Q: A phenylalanine on one of the target's helices meets several hydrophobic side chains of the starting binder. What are these two proteins?

A: The target is regulator of microtubule dynamics protein 1 from Schistosomatidae, possibly just one domain, and the binder is a helical miniprotein of 76 residues. Structures are computed, as is every verdict on whether binding rises, falls or holds; nothing is measured.

Q: Here is the target: MEDIIKEADKLVAQGQFHKVYHYLKASLKNYDDVELLWRFAQACYLCVYYVTNKPSKAFCETYFSEGMNAAKKAMEKNPNHANSLTWYGILWDEHSNLKGFSERFKNVSQLYDIWIKSQKLDPNNFLTEGSLGIWYFIMTDVYSTKPELFKGTKYTGKEFSYELALKHMLKCEELAPMRSVITLAHLAKCYARLGEKDKAKDYALKVLNYPAHHVEADEARKEVEELFQTLK

And the starting binder: MRNLSASDKLLDKVIKQFNKIFEKNGSLSYWSVFFFYVRLGDDKRAKRAFYKYLRKRFADNEAQLDLADFLFGDAR

Here is the predicted structure of the unmutated complex.
Amino acid sequence: MEDIIKEADKLVAQGQFHKVYHYLKASLKNYDDVELLWRFAQACYLCVYYVTNKPSKAFCETYFSEGMNAAKKAMEKNPNHANSLTWYGILWDEHSNLKGFSERFKNVSQLYDIWIKSQKLDPNNFLTEGSLGIWYFIMTDVYSTKPELFKGTKYTGKEFSYELALKHMLKCEELAPMRSVITLAHLAKCYARLGEKDKAKDYALKVLNYPAHHVEADEARKEVEELFQTLK
Amino acid sequence: MRNLSASDKLLDKVIKQFNKIFEKNGSLSYWSVFFFYVRLGDDKRAKRAFYKYLRKRFADNEAQLDLADFLFGDAR
């Protein structure tokens, strides 16, 4: 079992994302272990985003569903496993987002609870901080445009702000500088919302010059190019 | 002799800006759609007109239609 984990981690480090996906899928037929399950969830994400060309919507749906189910099984085996919680939230959010923003928004309360629990269990996980930062950003954006959507919910509008979004996004960057191009793009967007144009430009340039050429980075570059069009 | 209102001029600018993004990328992020919603202010007529335009341009993309409907979709 330790040899399986070592091989999976080696394949990820080598950028062999489809190989690690198939390796772990096969291994999970014989081993039902938390450490394999959350790594399989990660591999599903990597097969969509750390490749040159994004899979079809149908294949993305399959990857996100398989990864989400594996992370859920990991959480059922150990409800206090931080990596399993974080990856479950990431894949659930991605799966919801395939359907659209309204579906993504329906799940915000549960996603927050999952990521906060993960943060308390492991305060040094940059993916968790990045996810929380984006959560605060989206909640603040929705509240500032359509506050009526929060009537009858537990949210009064005091629970989130662009400043809270920045806090978590900057913590993500402190924990792992330049590791989350999505967070860098959202820092640019968040500073733009706050009118901090120079800081927005600085982070947008980090995204434009990001050295990776995979789907995640390509989408982030498109978003910051789009940001510049709205700032003119 | 027709005069364009300030509302019509703002809507024209928003549509031109939309076209630059959409023609390059084939889609808009939620950030940009929210930006245009705010930029149109309290002008319900301009927002309704822009919403109809968005639904036309997003017709083949379920996620883009959902985003437009989420923000602009309280049709009266």
């Amino acid at each position: 079992m330790e040899d399986i984990i070592k091989e999976a981690d080696k394949l990820v480090a080598q950028g062999q994302f489809h190989k690690v996906y198939h390796y772990l899928k096969a291994s999970l037929k014989n081993y039902d272990d938390v450490e394999l399950l959350w790594r399989f969830a990660q591999a599903c994400y990597l097969c969509v985003y750390y490749v040159t060309n994004k899979p079809s919507k149908a294949f993305c749906e399959t990857y996100f569903s398989e990864g989400m189910n594996a992370a859920k099984k990991a959480m059922e085996k150990n409800p206090n496993h931080a990596n399993s919680l974080t990856w479950y939230g990431i894949l659930w959010d991605e799966h919801s987002n395939l359907k659209g923003f309204s579906e993504r928004f329906k799940n915000v309360s549960q996603l927050y609870d999952i990521w906060i629990k993960s943060q308390k269990l492991d305060p040094n996980n940059f993916l968790t901080e990045g996810s929380l930062g984006i959560w605060y950003f989206i909640m603040t954006d929705v509240y500032s445009t359509k506050p009526e959507l929060f009537k009858g919910t537990k949210y009064t509008g005091k629970e989130f702000s662009y400043e809270l979004a920045l806090k978590h996004m900057l913590k993500c960057e402190e924990l792992a500088p330049m590791r989350s191009v999505i967070t860098l793009a959202h820092l640019a967007k968040c500073y733009a919302r706050l009118g901090e144009k120079d800081k927005a430009k600085d982070y947008a340039l980090k995204v434009l010059n990001y050295p990776a050429h995979h789907v995640e980075a390509d989408e982030a570059r498109k978003e910051v190019e789009e940001l510049f069009q709205t700032l003119k | 002799m027709r005069n364009l209102s300030a509302s019509d001029k703002l809507l024209d600018k928003v549509i031109k800006q939309f076209n630059k993004i959409f023609e390059k990328n084939g889609s808009l992020s939620y950030w940009s759609v929210f930006f245009f919603y705010v930029r149109l202010g309290d002008d319900k007529r301009a927002k309704r007109a822009f919403y109809k335009y968005l639904r036309k341009r997003f017709a083949d993309n379920e996620a883009q239609l959902d985003l437009a409907d989420f923000l602009f979709g309280d049709a009266r």

Where do they meet?

A: That phenylalanine, target F101, touches binder helices 2 and 4, while helix 1 lies against target E226 and Q229. Below, residues numbered above 76 are the target's and the rest are the binder's. Each variant is compared with the parent, the best design so far.

Q: W31 in helix 2 packs against target F137, K189, R193, L227 and T230, and L67 in helix 4 against F101. Might W31M/L67Y be expected to bind more poorly?

A: Yes, much poorer binding is expected, and no reliable pose emerges. Methionine may fill the tryptophan's pocket badly, or tyrosine may crowd F101.

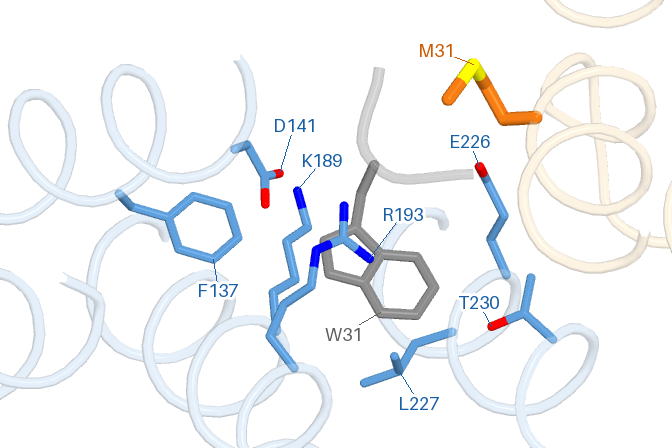
W31M overlaid on the parent's pose near target F137, R193 and L227, with the old side chain gray, the new one orange and target residues blue. The close-ups each come from a single predicted structure, whose polar contacts are dashed; only those that persist from model to model count as bonds in the text.

Q: Loop residue L28 only grazes target E226. Is L28Y predicted to be the better binder?

A: No, predicted far worse, with no dependable placement. So faint a contact doesn't explain this; perhaps the loop cannot accommodate a ring.

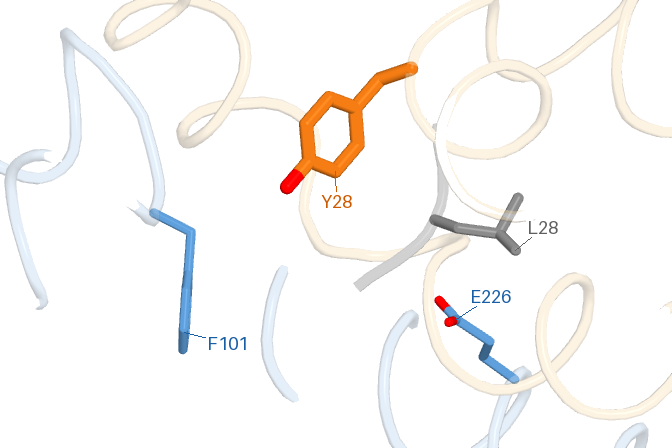
L28Y overlaid on the parent's pose, with target F101 and E226.

Q: W31 occupies its pocket, and A63 in helix 4 brushes target L98, K99 and G100. What happens to binding with W31Y/A63K?

A: It probably improves, and this becomes the parent. Y31 keeps the tryptophan's packing and adds backbone and side-chain hydrogen bonds to R193. K63 packs on L98 and G100 and hydrogen-bonds to the backbone of N97. Both plausibly pair packing with a polar anchor, so neither gets sole credit.

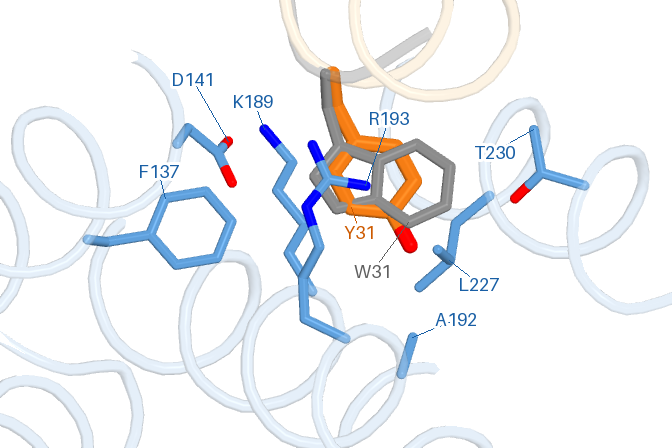
W31Y among target F137, K189, R193, L227 and T230.

Q: Y30 in helix 2 rests on target F101, F137 and I138 and hydrogen-bonds to H186. Might Y30E weaken binding?

A: Yes, a large drop is expected, with no convincing pose. A carboxylate is probably unwelcome beside those hydrophobic residues and the acidic D141.

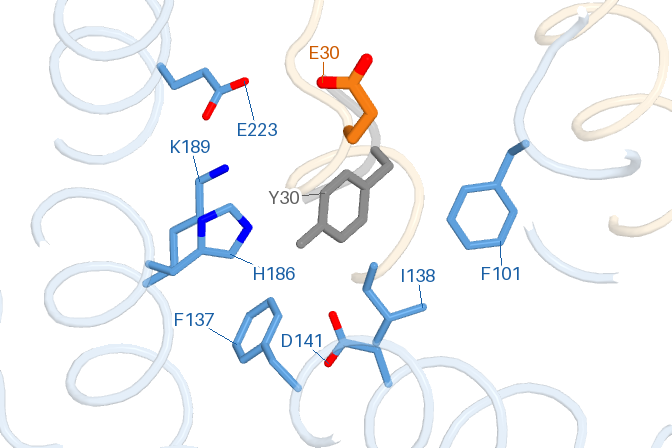
Y30E overlaid on the parent's pose, near target F101, F137, I138 and D141.

Q: I21 in helix 1 packs on target E226 and Q229, and loop residue S29 hydrogen-bonds to E226 through backbone and side chain. Is I21L/S29I predicted to bind better?

A: No, predicted far worse, and its position is uncertain. Losing the serine hydroxyl is a plausible cause, though leucine's different shape could contribute.

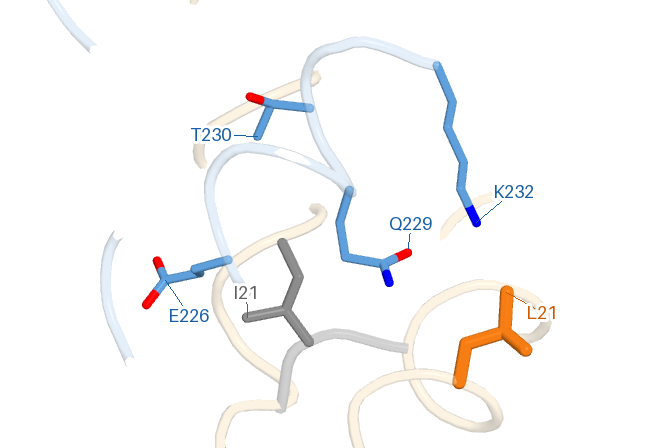
I21L overlaid on the parent's pose, beside target E226, Q229 and T230.

Q: Y31 sits in the pocket, bonded to target R193, while L71 in helix 4 packs on K146 and bonds to it through its backbone. What does Y31F/L71I do?

A: Binding probably deteriorates sharply, and no trustworthy pose remains. Phenylalanine lacks the hydroxyl, and beta-branched isoleucine may disturb the helix; either could be responsible.

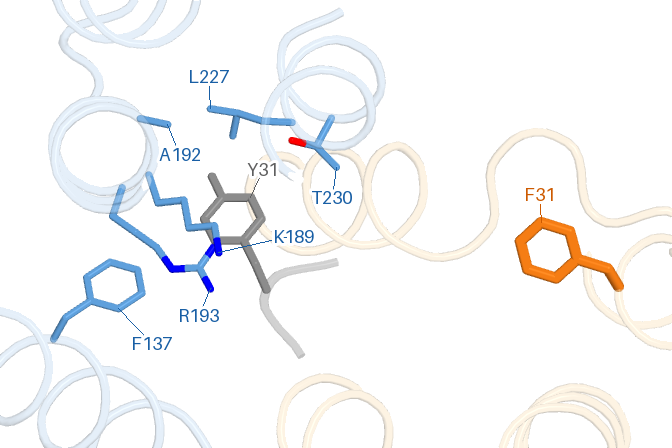
Y31F overlaid on the parent's pose, among target F137, K189, R193 and L227.

Q: Y31 spans the pocket from target F137 to T230, whereas loop residue D74 now has no lasting target contact. Might Y31E/D74R bind more poorly?

A: Yes, it should be much poorer. E31 forms a salt bridge with R193 and still touches K189 and L227, but loses F137 and T230. R74 finds no steady partner. A charge pair apparently cannot replace the ring's packing, though D74R may share the blame.

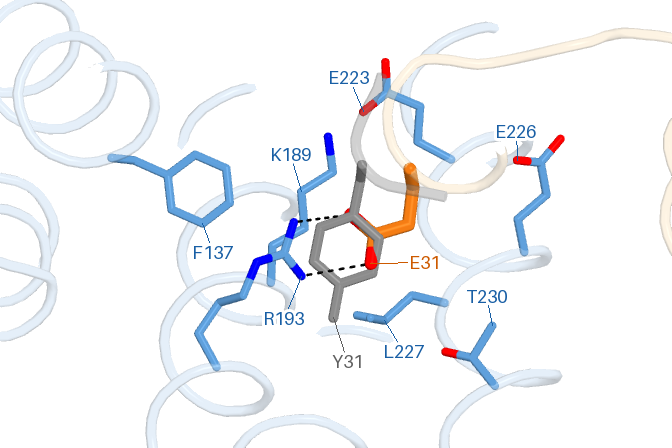
Y31E with target F137, K189, R193 and L227.

Q: F34 in helix 2 contacts target F101, D141, V142 and T145. Is F34V predicted to be the better binder?

A: Yes, predicted better, and it is the new parent. V34 packs on D141 and R193. Y30 leaves F137 and hydrogen-bonds to D141, and N25 gains a hydrogen bond to E226. The smaller side chain seems to let its neighbours settle more favorably.

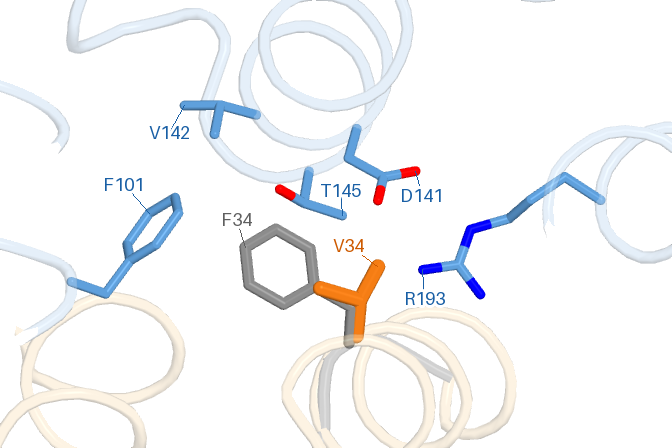
F34V near target F101, D141, V142, T145 and R193.

Q: K20 in helix 1 just reaches target Q229, and F36 in helix 2 makes no steady target contact. What happens with K20A/F36W?

A: Binding probably deteriorates. Neither new residue engages the target. K24 gains a salt bridge with E225, while N25 loses its bond to E226, suggesting an indirect shift.

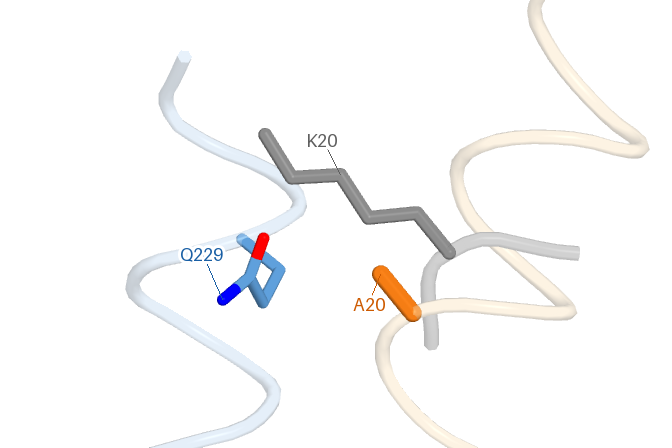
K20A beside target Q229.

Q: Might F36W alone, at that non-contacting position, bind more poorly?

A: Yes, poorer binding is expected. W36 stays off the target, and the same exchange at K24 and N25 appears. Y31 also loses F137, and V34 loses D141. The larger ring may displace helix 2, which could account for the previous result too.

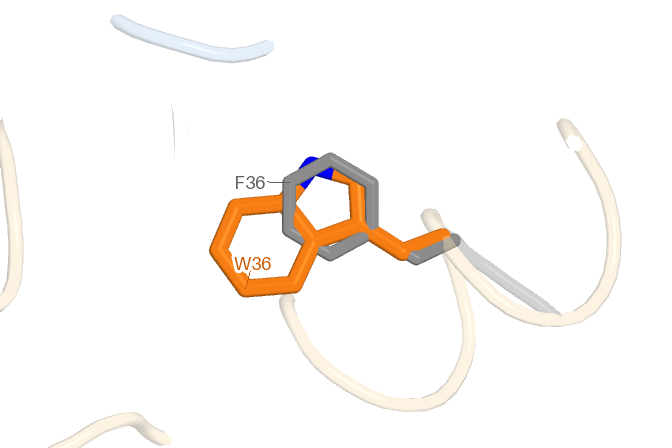
F36W, with no target residue close enough to draw.

Q: N25 in helix 1 packs on target K222 and hydrogen-bonds to E226. Y30 packs on F101 and D141 and bonds to the latter. Is N25H/Y30S predicted to bind better?

A: No, predicted comparable, so the parent stays. H25 packs on K222 and E225, and S30 still touches F101. In this parent the ring at 30 looks dispensable, which suggests that glutamate's earlier problem is its charge.

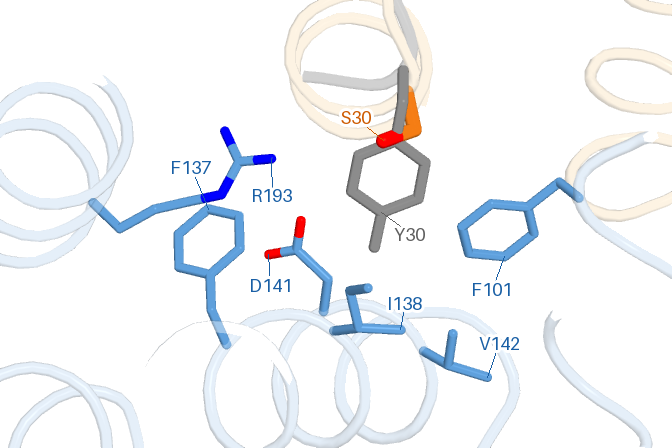
Y30S near target F101, I138 and D141.

Q: K20 has only its light touch on target Q229, and E62 in helix 4 has no stable target contact. What happens with K20A/E62P?

A: Binding probably falls steeply. Neither replacement contacts the target, but Q17 loses its bond to Q229, Y31 loses F137, and S29 and Y31 now meet E223. Proline may distort helix 4 and shift the binder, although K20A is never tested alone.

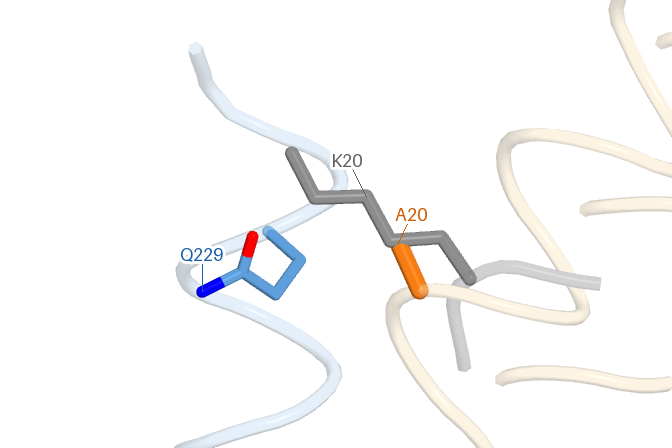
K20A with target Q229.

Q: N25 lies against target K222 and E226, while F50 in helix 3 is off the interface. Might N25H/F50L bind more poorly?

A: Yes, far poorer binding is expected. H25 again packs on K222 and E225, and L50 stays clear of the target. Since N25H is tolerated alongside Y30S, suspicion falls on F50L, perhaps through looser packing within the binder.

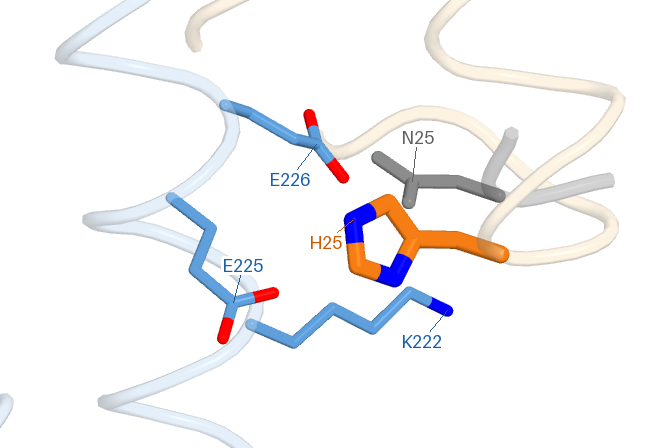
N25H beside target K222, E225 and E226.

Q: Y30 contacts target F101 and D141, and F35 in helix 2 packs on T230. Is Y30S/F35L predicted to be better?

A: No, predicted worse. L35 still meets T230, but S30 merely grazes R193, and the hydrogen bonds from Q17 and N25 disappear. Leucine may support this edge less well than phenylalanine, alone or in combination with the serine.

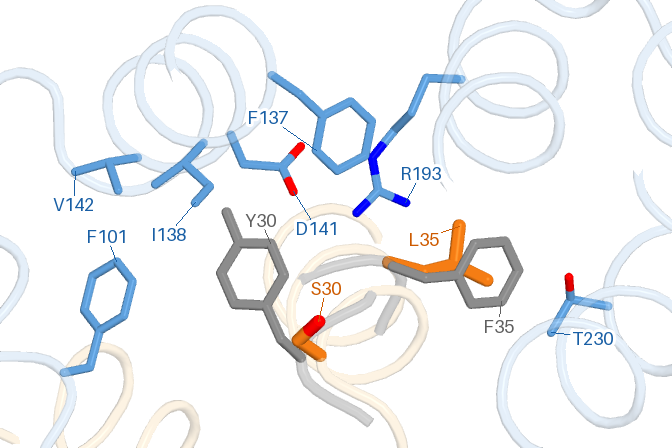
Y30S and F35L, with target F101, D141, R193 and T230.

Q: Y30 has those same partners, and L71 bonds through its backbone to target K146. What happens with Y30S/L71V?

A: Binding probably stays level, and the parent is kept. S30 packs on F101, while V71 hardly reaches K146. Both positions seem to tolerate less bulk. That also weakens the case against beta branching in Y31F/L71I, pointing tentatively to the missing hydroxyl.

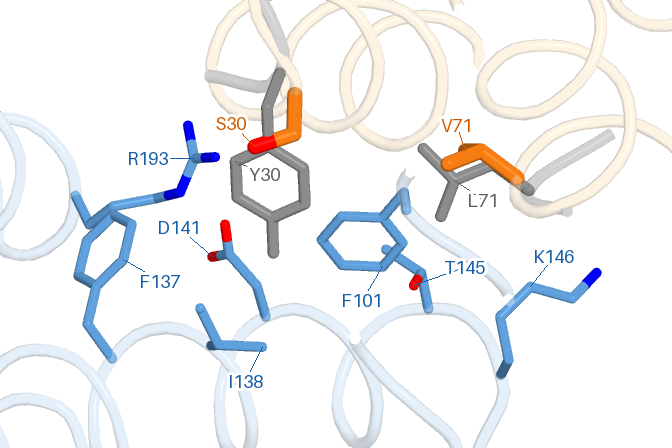
Y30S and L71V, with target F101, D141, T145 and K146.

Q: Besides Y30 on F101 and D141, there is F70 in helix 4, nestled against target F101, S102, F105, V142 and L149. Might Y30W/F70S bind more poorly?

A: Yes, it should be much poorer, and no credible pose is found. Serine would leave that hydrophobic patch uncovered, though tryptophan may also be too large at 30.

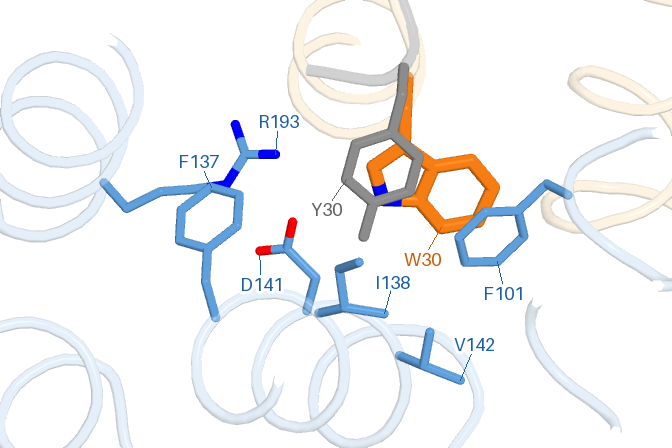
Y30W overlaid on the parent's pose, near target F101, F137 and D141.

Q: N25 bonds to target E226, and Y31 fills its pocket. Is N25Y/Y31V predicted to be the better binder?

A: No, predicted far worse. Y25 packs on K222, E225 and E226 and hydrogen-bonds to E225, but V31 keeps only F137 and K189. Valine is probably too short for the pocket, although its effect is not isolated.

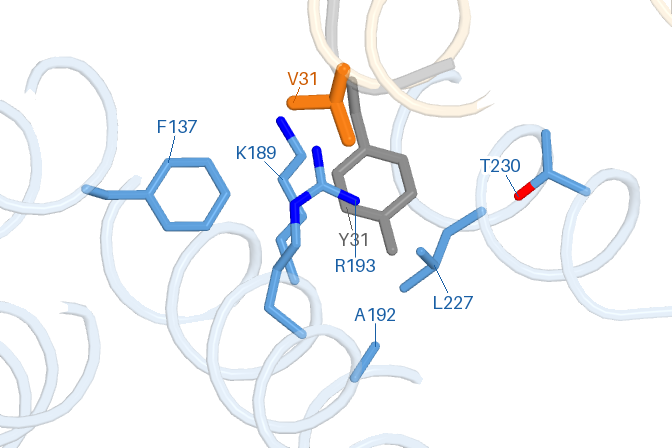
Y31V among target F137, K189, R193, L227 and T230.

Q: D8 in helix 1 has no persistent target contact. What happens to binding with D8E?

A: It probably deteriorates. E8 makes no steady contact either, and V34 loses its packing on D141. The contacts offer no clear explanation.

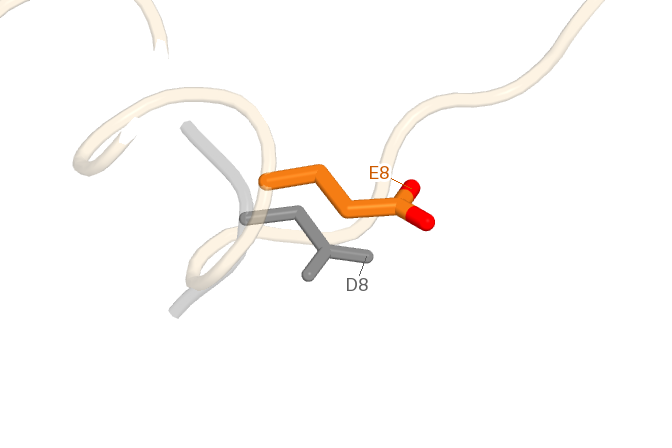
D8E, with no target residue near enough to show.

Q: Which design comes out best overall?

A: W31Y/F34V/A63K, predicted to bind far better than the start, with a confidently modelled interface.

Its sequence is: MRNLSASDKLLDKVIKQFNKIFEKNGSLSYYSVVFFYVRLGDDKRAKRAFYKYLRKRFADNEKQLDLADFLFGDAR

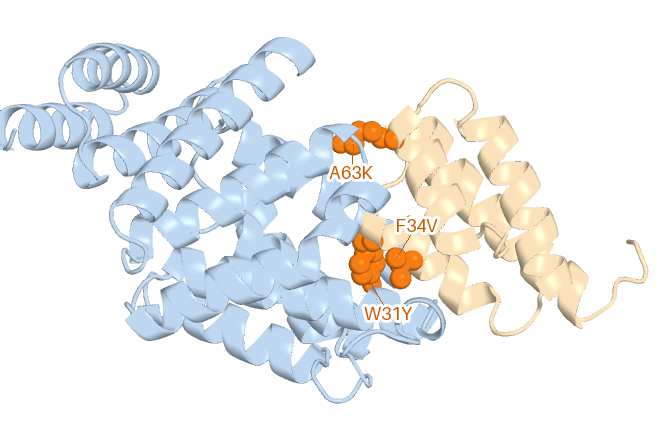
The final complex, with the target pale blue, the binder pale orange and the side chains at 31, 34 and 63 as orange spheres.

Q: What does this target want from a binder?

A: The predictions favor an aromatic at binder position 31, with tyrosine in the best design, filling the pocket of target F137, K189, R193, L227 and T230. They favor valine over phenylalanine at 34, beside D141. The best model also has F70 and L67 covering the patch around F101, F35 on T230, and K63 and D66 bonding to the target backbone at N97, F101 and S102. On the other flank, I21 packs on E226 while the small polar S29 and S32 hydrogen-bond to it.

Positions 25, 30 and 71 allow some latitude, but the predictions disfavor glutamate at 30, tyrosine at 28 and tryptophan at 36. Judging less surely from paired mutations, they also discourage non-aromatic residues at 31, serine at 70, isoleucine at 29, proline at 62 and leucine at 35 or 50.